The target is a bacterial acyl carrier protein, with the sequence: MNTIYEKLKSIITVYLPEDVEVNDITKDSHLMNELNINSAHLVDIVLDIEDEFNIEISNDDIEQMQTVEDAIQAIERKLKD

The starting binder is an antibody Fv: VH: EVQLVESGGGLVQPGGSLRLSCAASGFNFSVSAMNWVRQAPGKGLEWVGQIILLGGITTTHYAESVKGRFTISRDDSKNSLYLQMNSLKTEDTAVYYCARLTSGGLAKSYWGQGTTVTVSS VL: DIVMTQTPLSLSVTPGQPASISCKSSQSLLMSNGHNFLNWVLQKPGQSPQRLIYEASNRDSGVPDRFSGSGSGTDFTLKISRVEAEDVGVYYCMQSYDLPTFGQGTKLEIK

Computed backbone of the complex, before any changes:
Amino acid sequence: MNTIYEKLKSIITVYLPEDVEVNDITKDSHLMNELNINSAHLVDIVLDIEDEFNIEISNDDIEQMQTVEDAIQAIERKLKD
Amino acid sequence: EVQLVESGGGLVQPGGSLRLSCAASGFNFSVSAMNWVRQAPGKGLEWVGQIILLGGITTTHYAESVKGRFTISRDDSKNSLYLQMNSLKTEDTAVYYCARLTSGGLAKSYWGQGTTVTVSS
Amino acid sequence: DIVMTQTPLSLSVTPGQPASISCKSSQSLLMSNGHNFLNWVLQKPGQSPQRLIYEASNRDSGVPDRFSGSGSGTDFTLKISRVEAEDVGVYYCMQSYDLPTFGQGTKLEIK
């Protein structure tokens, strides 16, 4: 059984530029500042998360999602709804 | 069902201005990278520009051919995308599509039906 | 900008015969983990464009399996194993590695 973190990491890895390794991802990683993912691909990550977990992520959720840990917490909250 | 409906096209003289609108429904518009793509008569698709809202930050990008003349904006309360076109040239004559274009994964791309802009003396 | 070059620009095919369209990019579209951000888009006569293939080789939902995409890096191919009348239209490759750009299009006609 894959954890939310492992599933999220799998989604993010699709969009990593060549100079960022999957092992560089931690829960504290900043999606824009540290992983070098452009904003269009960050939108695609959010959309992939919605499909993977069958949840809806609001603009308010995204405003609070700066790190991988923030994304995990948002997913956990949506899954309980 | 998802819908993207463009409007505001018409006939305009060179040097004129026109504002296109795109009404979106059936998906979360606020989480999107929205694009304008145009197609001149008998020609291929040409990307015009993109607007992204992410985490409260709006970013726009434009094709070199329209930079400085076209401005993309959005009104998320109306689920609407806009293209303000100034200093129009005859080569801007095209059908203009709004589109949600995705890179990959499970999320779908969506295209509107287009609105026709004709720039002619 | 990433320049996308398609060949041929026009293709006339007898029904039931195969078709092949080539797309080359001016730089690699390969992301980490081997994903290529290359899409194939079809515009049928009188219709809006629609995506057929994403990530070079994945068919969108509802796309017949006679359509297949292949390639990596800078060289990509779309194949139709047996062309049918409803396949007529213009096929575009589009990269989504960076800001989107399109190839010139390949018009598929039936002989």

The site combines an acidic helical stretch (Asp44, Asp48, Glu50, Asp51) and its hydrophobic neighbours (Val43, Leu47, Ile62) with a patch around Val14, Tyr15 and His41. VH covers the former and VL most of the latter. Each chain is numbered sequentially; binder residues carry the label VH or VL, and unlabelled residues belong to the target. All structures and effects on binding described here are computed, not measured. Each step is compared with the baseline, the best design up to that point.

Step 1, VH Leu53→Asn / VL Tyr97→Lys, outperforms the starting design in silico. In CDR-H2, the leucine only grazes Asn59, whereas the asparagine hydrogen-bonds to it through its backbone. In CDR-L3, a tyrosine lying loosely beside Asn38 and His41 gives way to a lysine that forms a salt bridge with Glu18. VH Ser103 loses a hydrogen bond to His41, but the new polar contacts plausibly outweigh it. Neither replacement can be credited alone, and both enter the baseline.

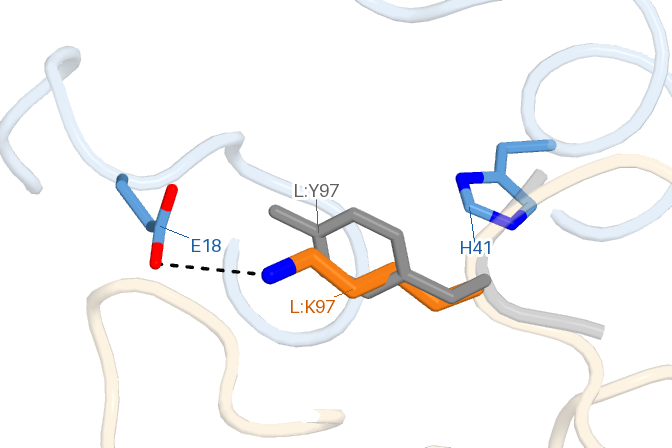
VL Tyr97→Lys, with the old side chain in gray, the new one in orange, and target residues Glu18 and His41 in blue. The close-ups each come from a single predicted structure, whose polar contacts are dashed; the text counts only contacts that most of the models share.

In step 2, VH Ser32→Phe / VH Gln50→Trp, predicted affinity falls. The CDR-H1 serine lies at the fringe of Val43 and Leu47, and the much larger phenylalanine merely brushes Val43. The CDR-H2 tryptophan does settle against Ala40, but neighbouring contacts shift: VH Asn28 stops packing against Glu50, and VH Asn53 loses its bond to Asn59. The added bulk may displace the loops, and the baseline stands.

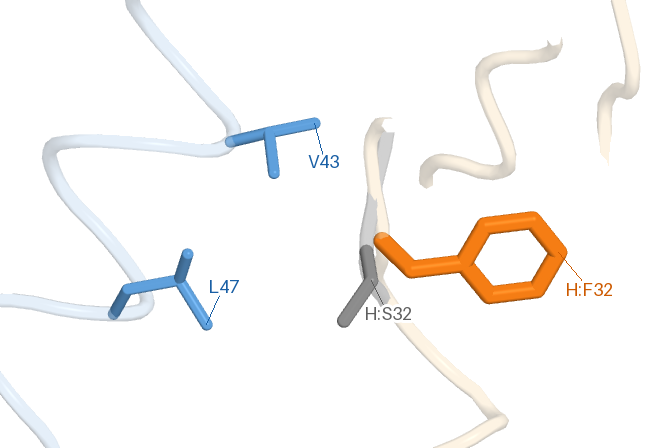
VH Ser32→Phe beside target Val43 and Leu47.

Step 3 alters CDR-H3 with VH Gly104→Phe / VH Leu106→Asn and comes out behind in the prediction. The phenylalanine gains packing against Val14 and Tyr15. The asparagine, however, keeps neither the leucine's packing against Asp51 and Glu52 nor its backbone hydrogen bond to Asp48, and VH Ala107 also lets go of Asp48. The aromatic contact apparently cannot make up for a less well anchored loop, so the pair is dropped.

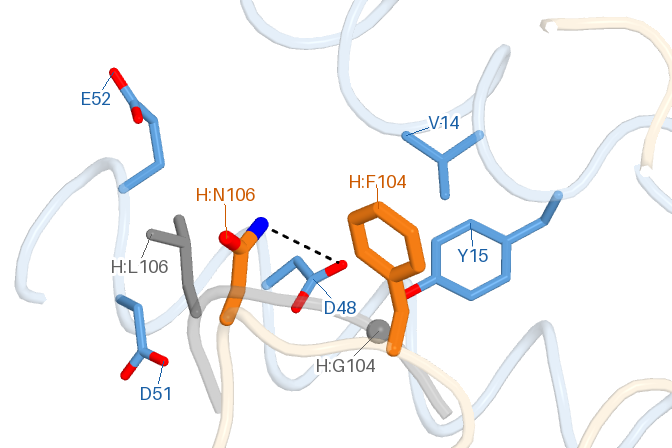
VH Gly104→Phe / VH Leu106→Asn with target Val14, Tyr15, Asp48, Asp51 and Glu52.

Step 4, VH Asn28→Arg / VH Leu106→Lys, is predicted to be tolerated, without gain. The CDR-H1 asparagine already hydrogen-bonds to Glu50 and the backbone of Ile57; arginine keeps the latter bond and forms salt bridges with Glu50 and Glu56. Meanwhile, the lysine gives up the leucine's hold on Asp48, Asp51 and Glu52. Gain and loss may cancel, or the salt bridges may be worth little, as is common near solvent. The baseline is unchanged.

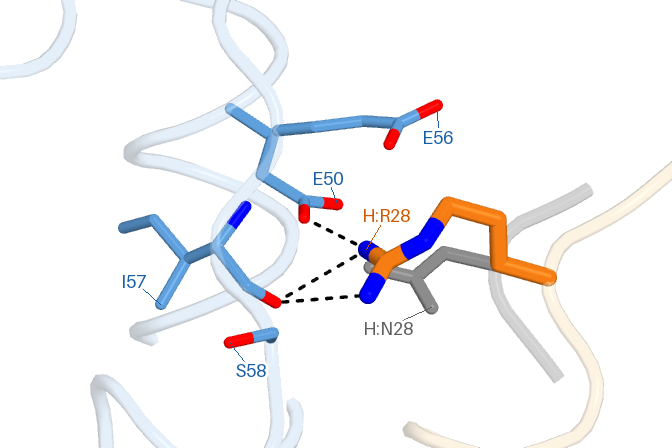
VH Asn28→Arg with target Glu50, Glu56, Ile57 and Ser58.

With VH Gly55→Ala / VH Thr102→Val, step 5 leaves predicted affinity about level. In CDR-H2, the glycine's backbone bond to Asn59 is exchanged for alanine packing against Glu63, which the backbone of VH Gly56 now also engages. The CDR-H3 valine stays as peripheral as the threonine. This looks like an even trade, and neither replacement is kept.

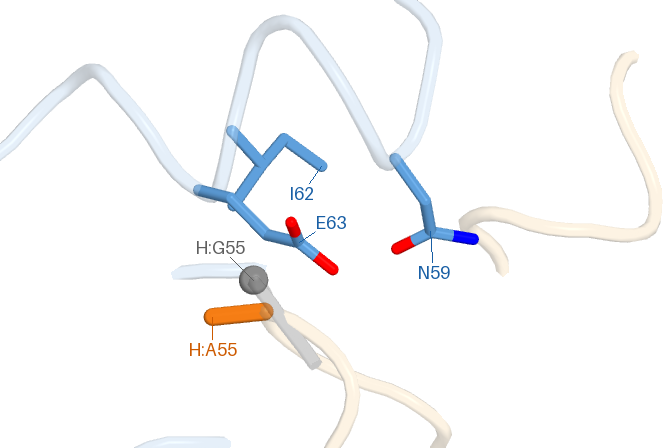
VH Gly55→Ala near target Asn59, Ile62 and Glu63.

Step 6, VH Val31→Leu / VH Gly104→Phe, is predicted to be severely damaging. The CDR-H1 valine nestles among Val46, Ser58, Asn59 and Ile62. The longer leucine lies against Ile57, Ser58 and Ile62 instead, and the backbones of VH Ser30 and VH Asn53 lose their bonds to Asn59, suggesting a space suited to a compact side chain. The phenylalanine again reaches Val14 and Tyr15, but it also features in step 3 and may share the blame. Both are discarded.

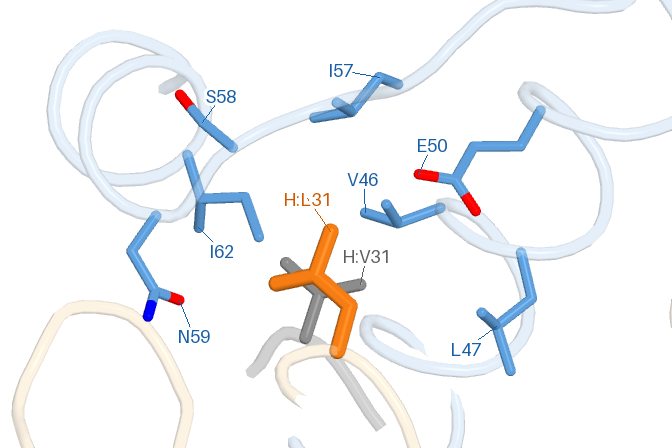
VH Val31→Leu among target residues including Val46, Ile57, Ser58, Asn59 and Ile62.

Step 7 makes VH Thr102→Val alone and ties with the baseline in silico. These similarly shaped side chains both sit at the edge of Asp44 and Leu47, so exchanging a hydroxyl for a methyl group has little to act on. Threonine stays.

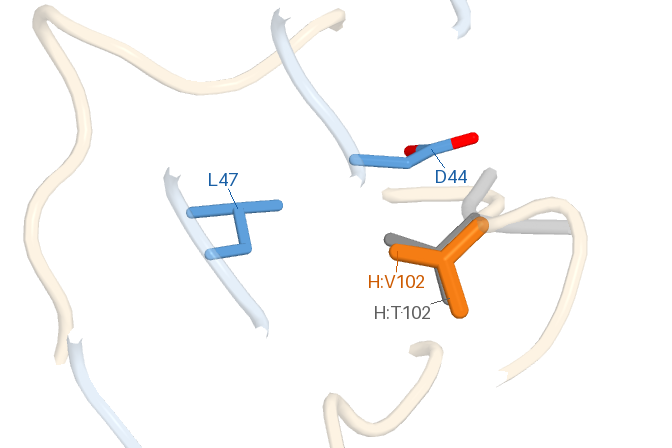
VH Thr102→Val beside target Asp44 and Leu47.

In step 8, VL Phe37→Leu, predicted affinity rises. The CDR-L1 phenylalanine rests against Val14, Tyr15 and His41, and leucine retains only His41. Its neighbours, however, engage differently: VL Asn33 trades packing for a hydrogen bond to Thr13, VL His35 meets Thr13, and VL Glu55 meets Val14. A smaller hydrophobic residue may let the surrounding loops sit better, even though it touches less itself. The leucine joins the baseline.

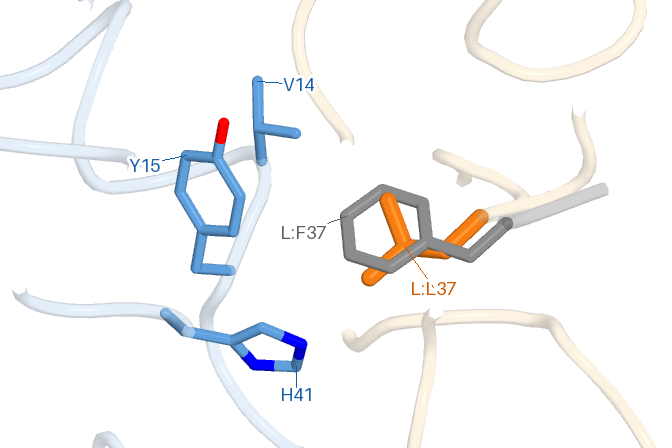
VL Phe37→Leu with target Val14, Tyr15 and His41.

Step 9, VL Met31→Tyr, underperforms in silico. This CDR-L1 methionine leans on Tyr15, while tyrosine extends to Leu16, Pro17 and His41 as well, and VL His35 loses its contact with Thr13. A flexible chain may fit this surface better than a rigid ring, although the contacts do not establish that. Methionine is retained.

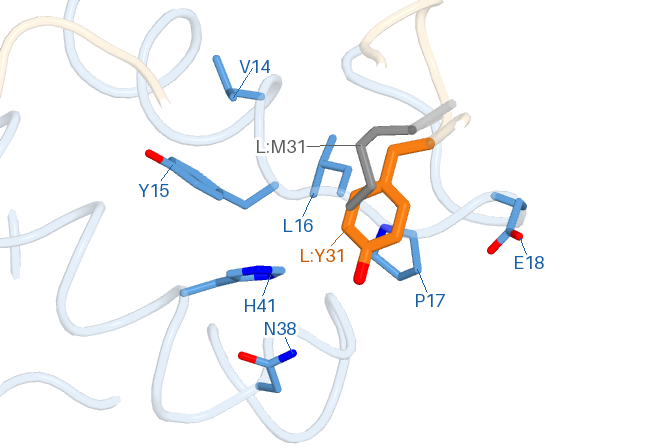
VL Met31→Tyr against target residues including Tyr15, Leu16, Pro17 and His41.

Step 10, VH Lys108→Arg / VL Ser96→His, makes no appreciable difference in the prediction. Either basic residue in CDR-H3 only skims Asp51. In CDR-L3, the hydrogen bond to His41 comes from the binder's backbone and survives the change of side chain, which probably explains the tolerance. The baseline stands.

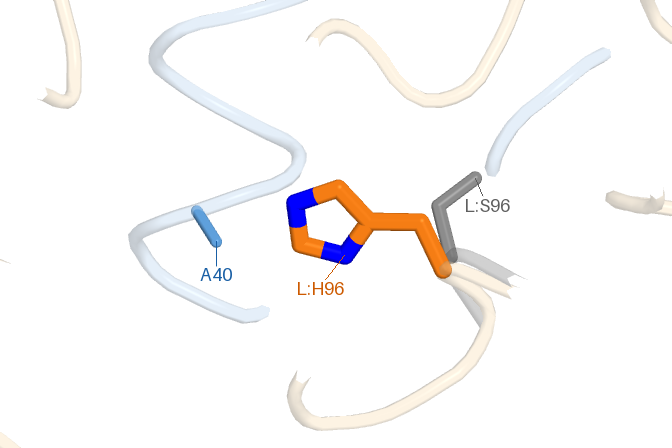
VL Ser96→His near target Ala40.

For step 11, VH Asn28→Tyr / VH Leu101→Thr is predicted to be damaging. Tyrosine forfeits the asparagine's hydrogen bonds to Glu50 and Ile57 and hardly reaches Glu56. The CDR-H3 position has little target contact with either residue, though it could support the loop's shape. The lost polar contacts are the more visible cause, but the two effects are not separated, and neither replacement is adopted.

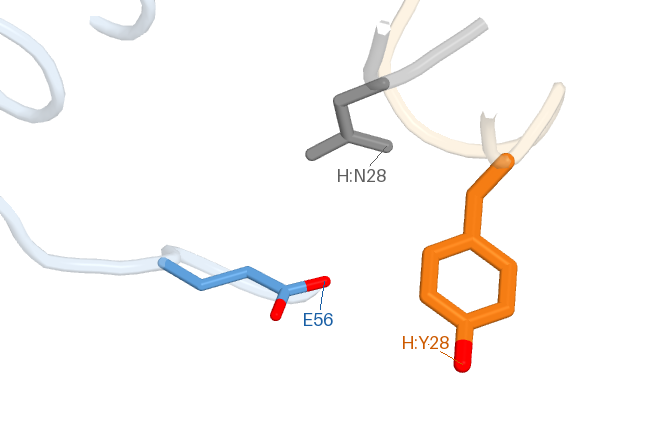
VH Asn28→Tyr near target Glu56, with the old binder laid onto the new pose.

Step 12, VH Ala107→Arg / VL Leu37→Asn, comes out far behind in the prediction. Arginine forms salt bridges with Glu50 and Asp51, but the alanine's backbone hydrogen bonds to Asp48 and Asp51 disappear, and VH Arg100 leaves Leu47. In VL, the polar asparagine loses the leucine's packing against His41. Either change could dominate; together they show that adding complementary charge does not guarantee a better design. Both are rejected.

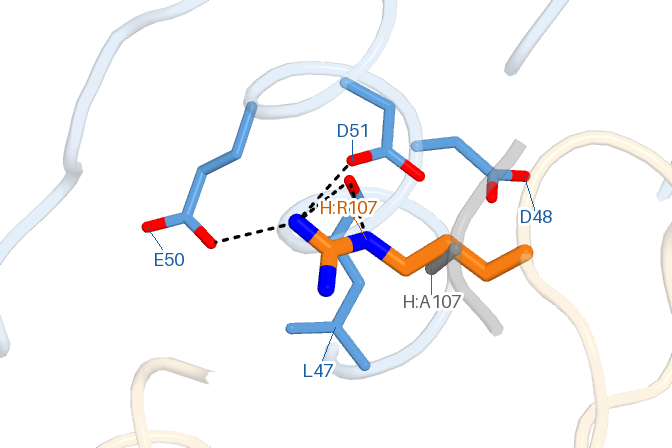
VH Ala107→Arg with target Leu47, Asp48, Glu50 and Asp51.

Step 13, VL Leu30→Arg / VL Asn33→Gly, is predicted to be advantageous. The contacts of these CDR-L1 residues do not explain why. Arginine, like leucine, scarcely meets Glu18, and glycine surrenders the asparagine's hydrogen bond to Thr13 and packing against Val22. Longer-range attraction to the acidic target, or a loop turn eased by glycine, might contribute. The pair is carried into the baseline.

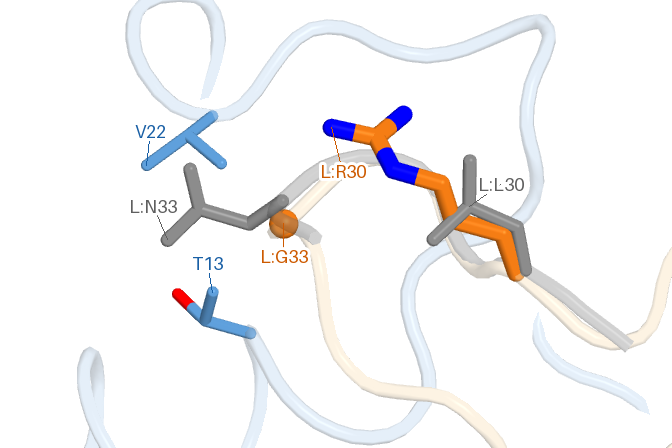
VL Leu30→Arg / VL Asn33→Gly with target Thr13 and Val22.

In step 14, VL Glu55→Asp / VL Lys97→Gln, predicted affinity holds roughly steady. The shorter aspartate in CDR-L2 no longer reaches Val14, and a backbone bond to Tyr15 passes from VH Gly104 to VH Gly105. The lysine is only loosely associated with Glu18 in this baseline, so its easy exchange for glutamine suggests that the salt bridge of step 1 is dispensable. The baseline is kept.

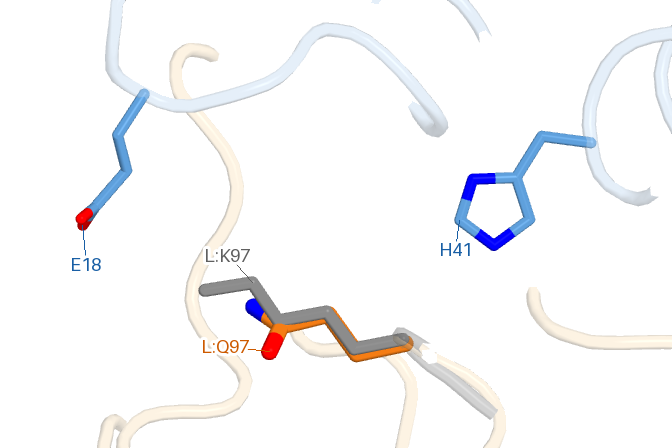
VL Lys97→Gln near target Glu18 and His41.

Step 15, VH Asn28→Asp / VH Thr102→Val, performs about as well as the baseline in silico. Aspartate loses the asparagine's hydrogen bonds and places a negative charge near Glu50, while the valine again makes little contact. These contacts would suggest a penalty and do not account for the result. They also caution against blaming step 11 on lost hydrogen bonds alone. Neither replacement is carried forward.

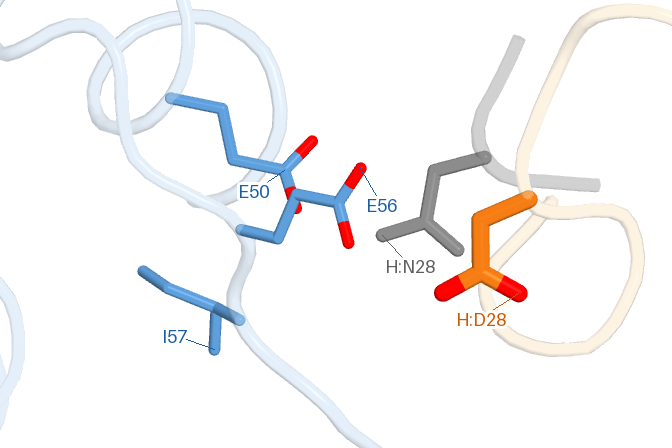
VH Asn28→Asp with target Glu50, Glu56 and Ile57.

VH Gly55→Ser, in step 16, is predicted to be tolerated. The glycine's backbone bond to Asn59 goes, and serine makes only glancing contact with Ile62 and Glu63. As with alanine in step 5, losing that bond seems to cost little. Glycine remains.

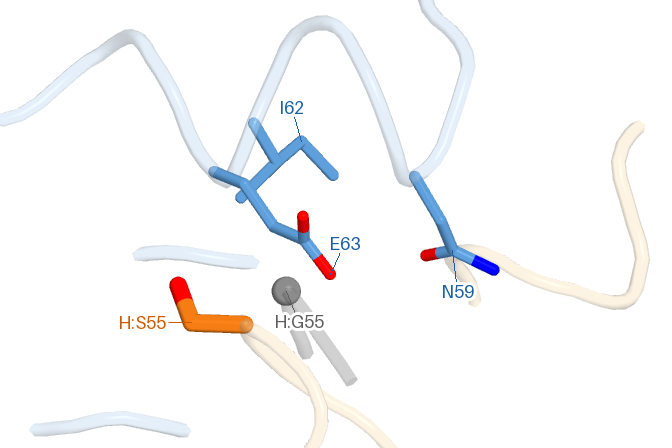
VH Gly55→Ser beside target Asn59, Ile62 and Glu63.

Step 17 applies VL Met31→Tyr to the present baseline, and predicted affinity falls. Methionine now lies against both Tyr15 and Leu16, and tyrosine adds Pro17 and His41. No contact is lost elsewhere this time, which points to the tyrosine itself, perhaps through strain or burial of its hydroxyl. Methionine stays.

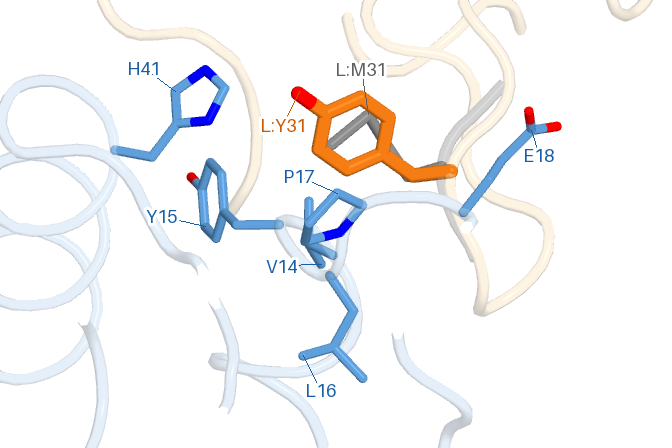
VL Met31→Tyr with target Val14 through Glu18 and His41.

Step 18, VH Ser103→Asn, comes out about even in the prediction. The CDR-H3 serine touches Tyr15 and hydrogen-bonds to Asp44 through both side chain and backbone, whereas asparagine is only loosely engaged. The contacts leave the absence of a penalty unexplained, and serine is retained.

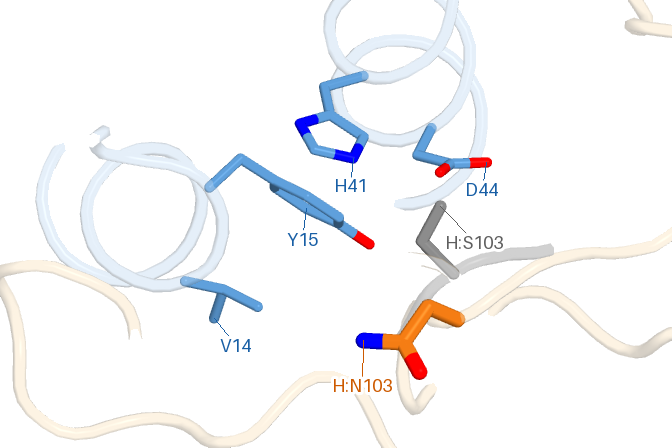
VH Ser103→Asn with target Val14, Tyr15, His41 and Asp44.

The best design overall is the baseline set in step 13, which far outperforms the start in silico and has a confidently modelled interface. It carries VH Leu53→Asn / VL Leu30→Arg / VL Asn33→Gly / VL Phe37→Leu / VL Tyr97→Lys.

Its sequence is: VH: EVQLVESGGGLVQPGGSLRLSCAASGFNFSVSAMNWVRQAPGKGLEWVGQIINLGGITTTHYAESVKGRFTISRDDSKNSLYLQMNSLKTEDTAVYYCARLTSGGLAKSYWGQGTTVTVSS VL: DIVMTQTPLSLSVTPGQPASISCKSSQSLRMSGGHNLLNWVLQKPGQSPQRLIYEASNRDSGVPDRFSGSGSGTDFTLKISRVEAEDVGVYYCMQSKDLPTFGQGTKLEIK

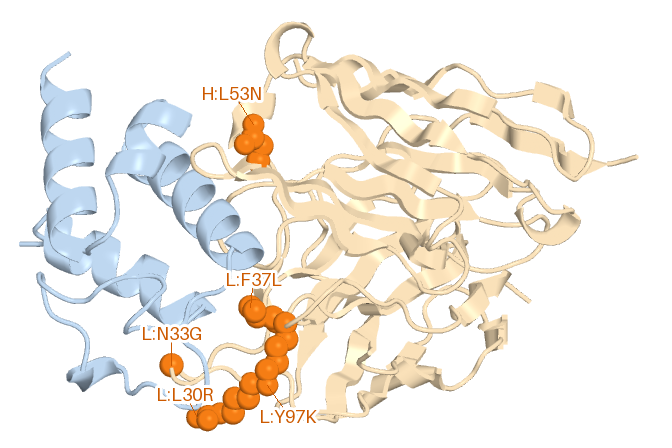
The whole final complex, with the target in pale blue, the binder in pale orange, and side chains that differ from the start as orange spheres.

Against this target, the predictions favor compact side chains that let the binder's backbone approach the surface. In CDR-H3, VH Ser103, VH Leu106 and VH Ala107 offer backbone hydrogen bonds to Asp44, Asp48 and Asp51, while VH Gly104 bonds to Tyr15. Aliphatic VH Val31 and VH Leu54 cover the region around Ile62. In CDR-L1, VL Ser32 pairs with the backbone of Leu16, and VL His35 lies against Thr13 and Val14. The clearest preferences, each isolated by a single replacement, are methionine over tyrosine at VL 31 and leucine over phenylalanine at VL 37. VH Asn53 with VL Lys97, and VL Arg30 with VL Gly33, are favored as pairs.

The predictions allow latitude at VH 55, VH 102, VH 103 and VL 96, and accept polar residues of either charge at VH 28. They disfavor designs that add bulk at VH 31, VH 32, VH 50, VH 104 or VH 107, or place tyrosine at VH 28 or asparagine at VL 37, although each of these is seen only alongside another replacement. Despite the target's acidity, close fit appears a better guide to predicted affinity than extra salt bridges or a broader aromatic contact.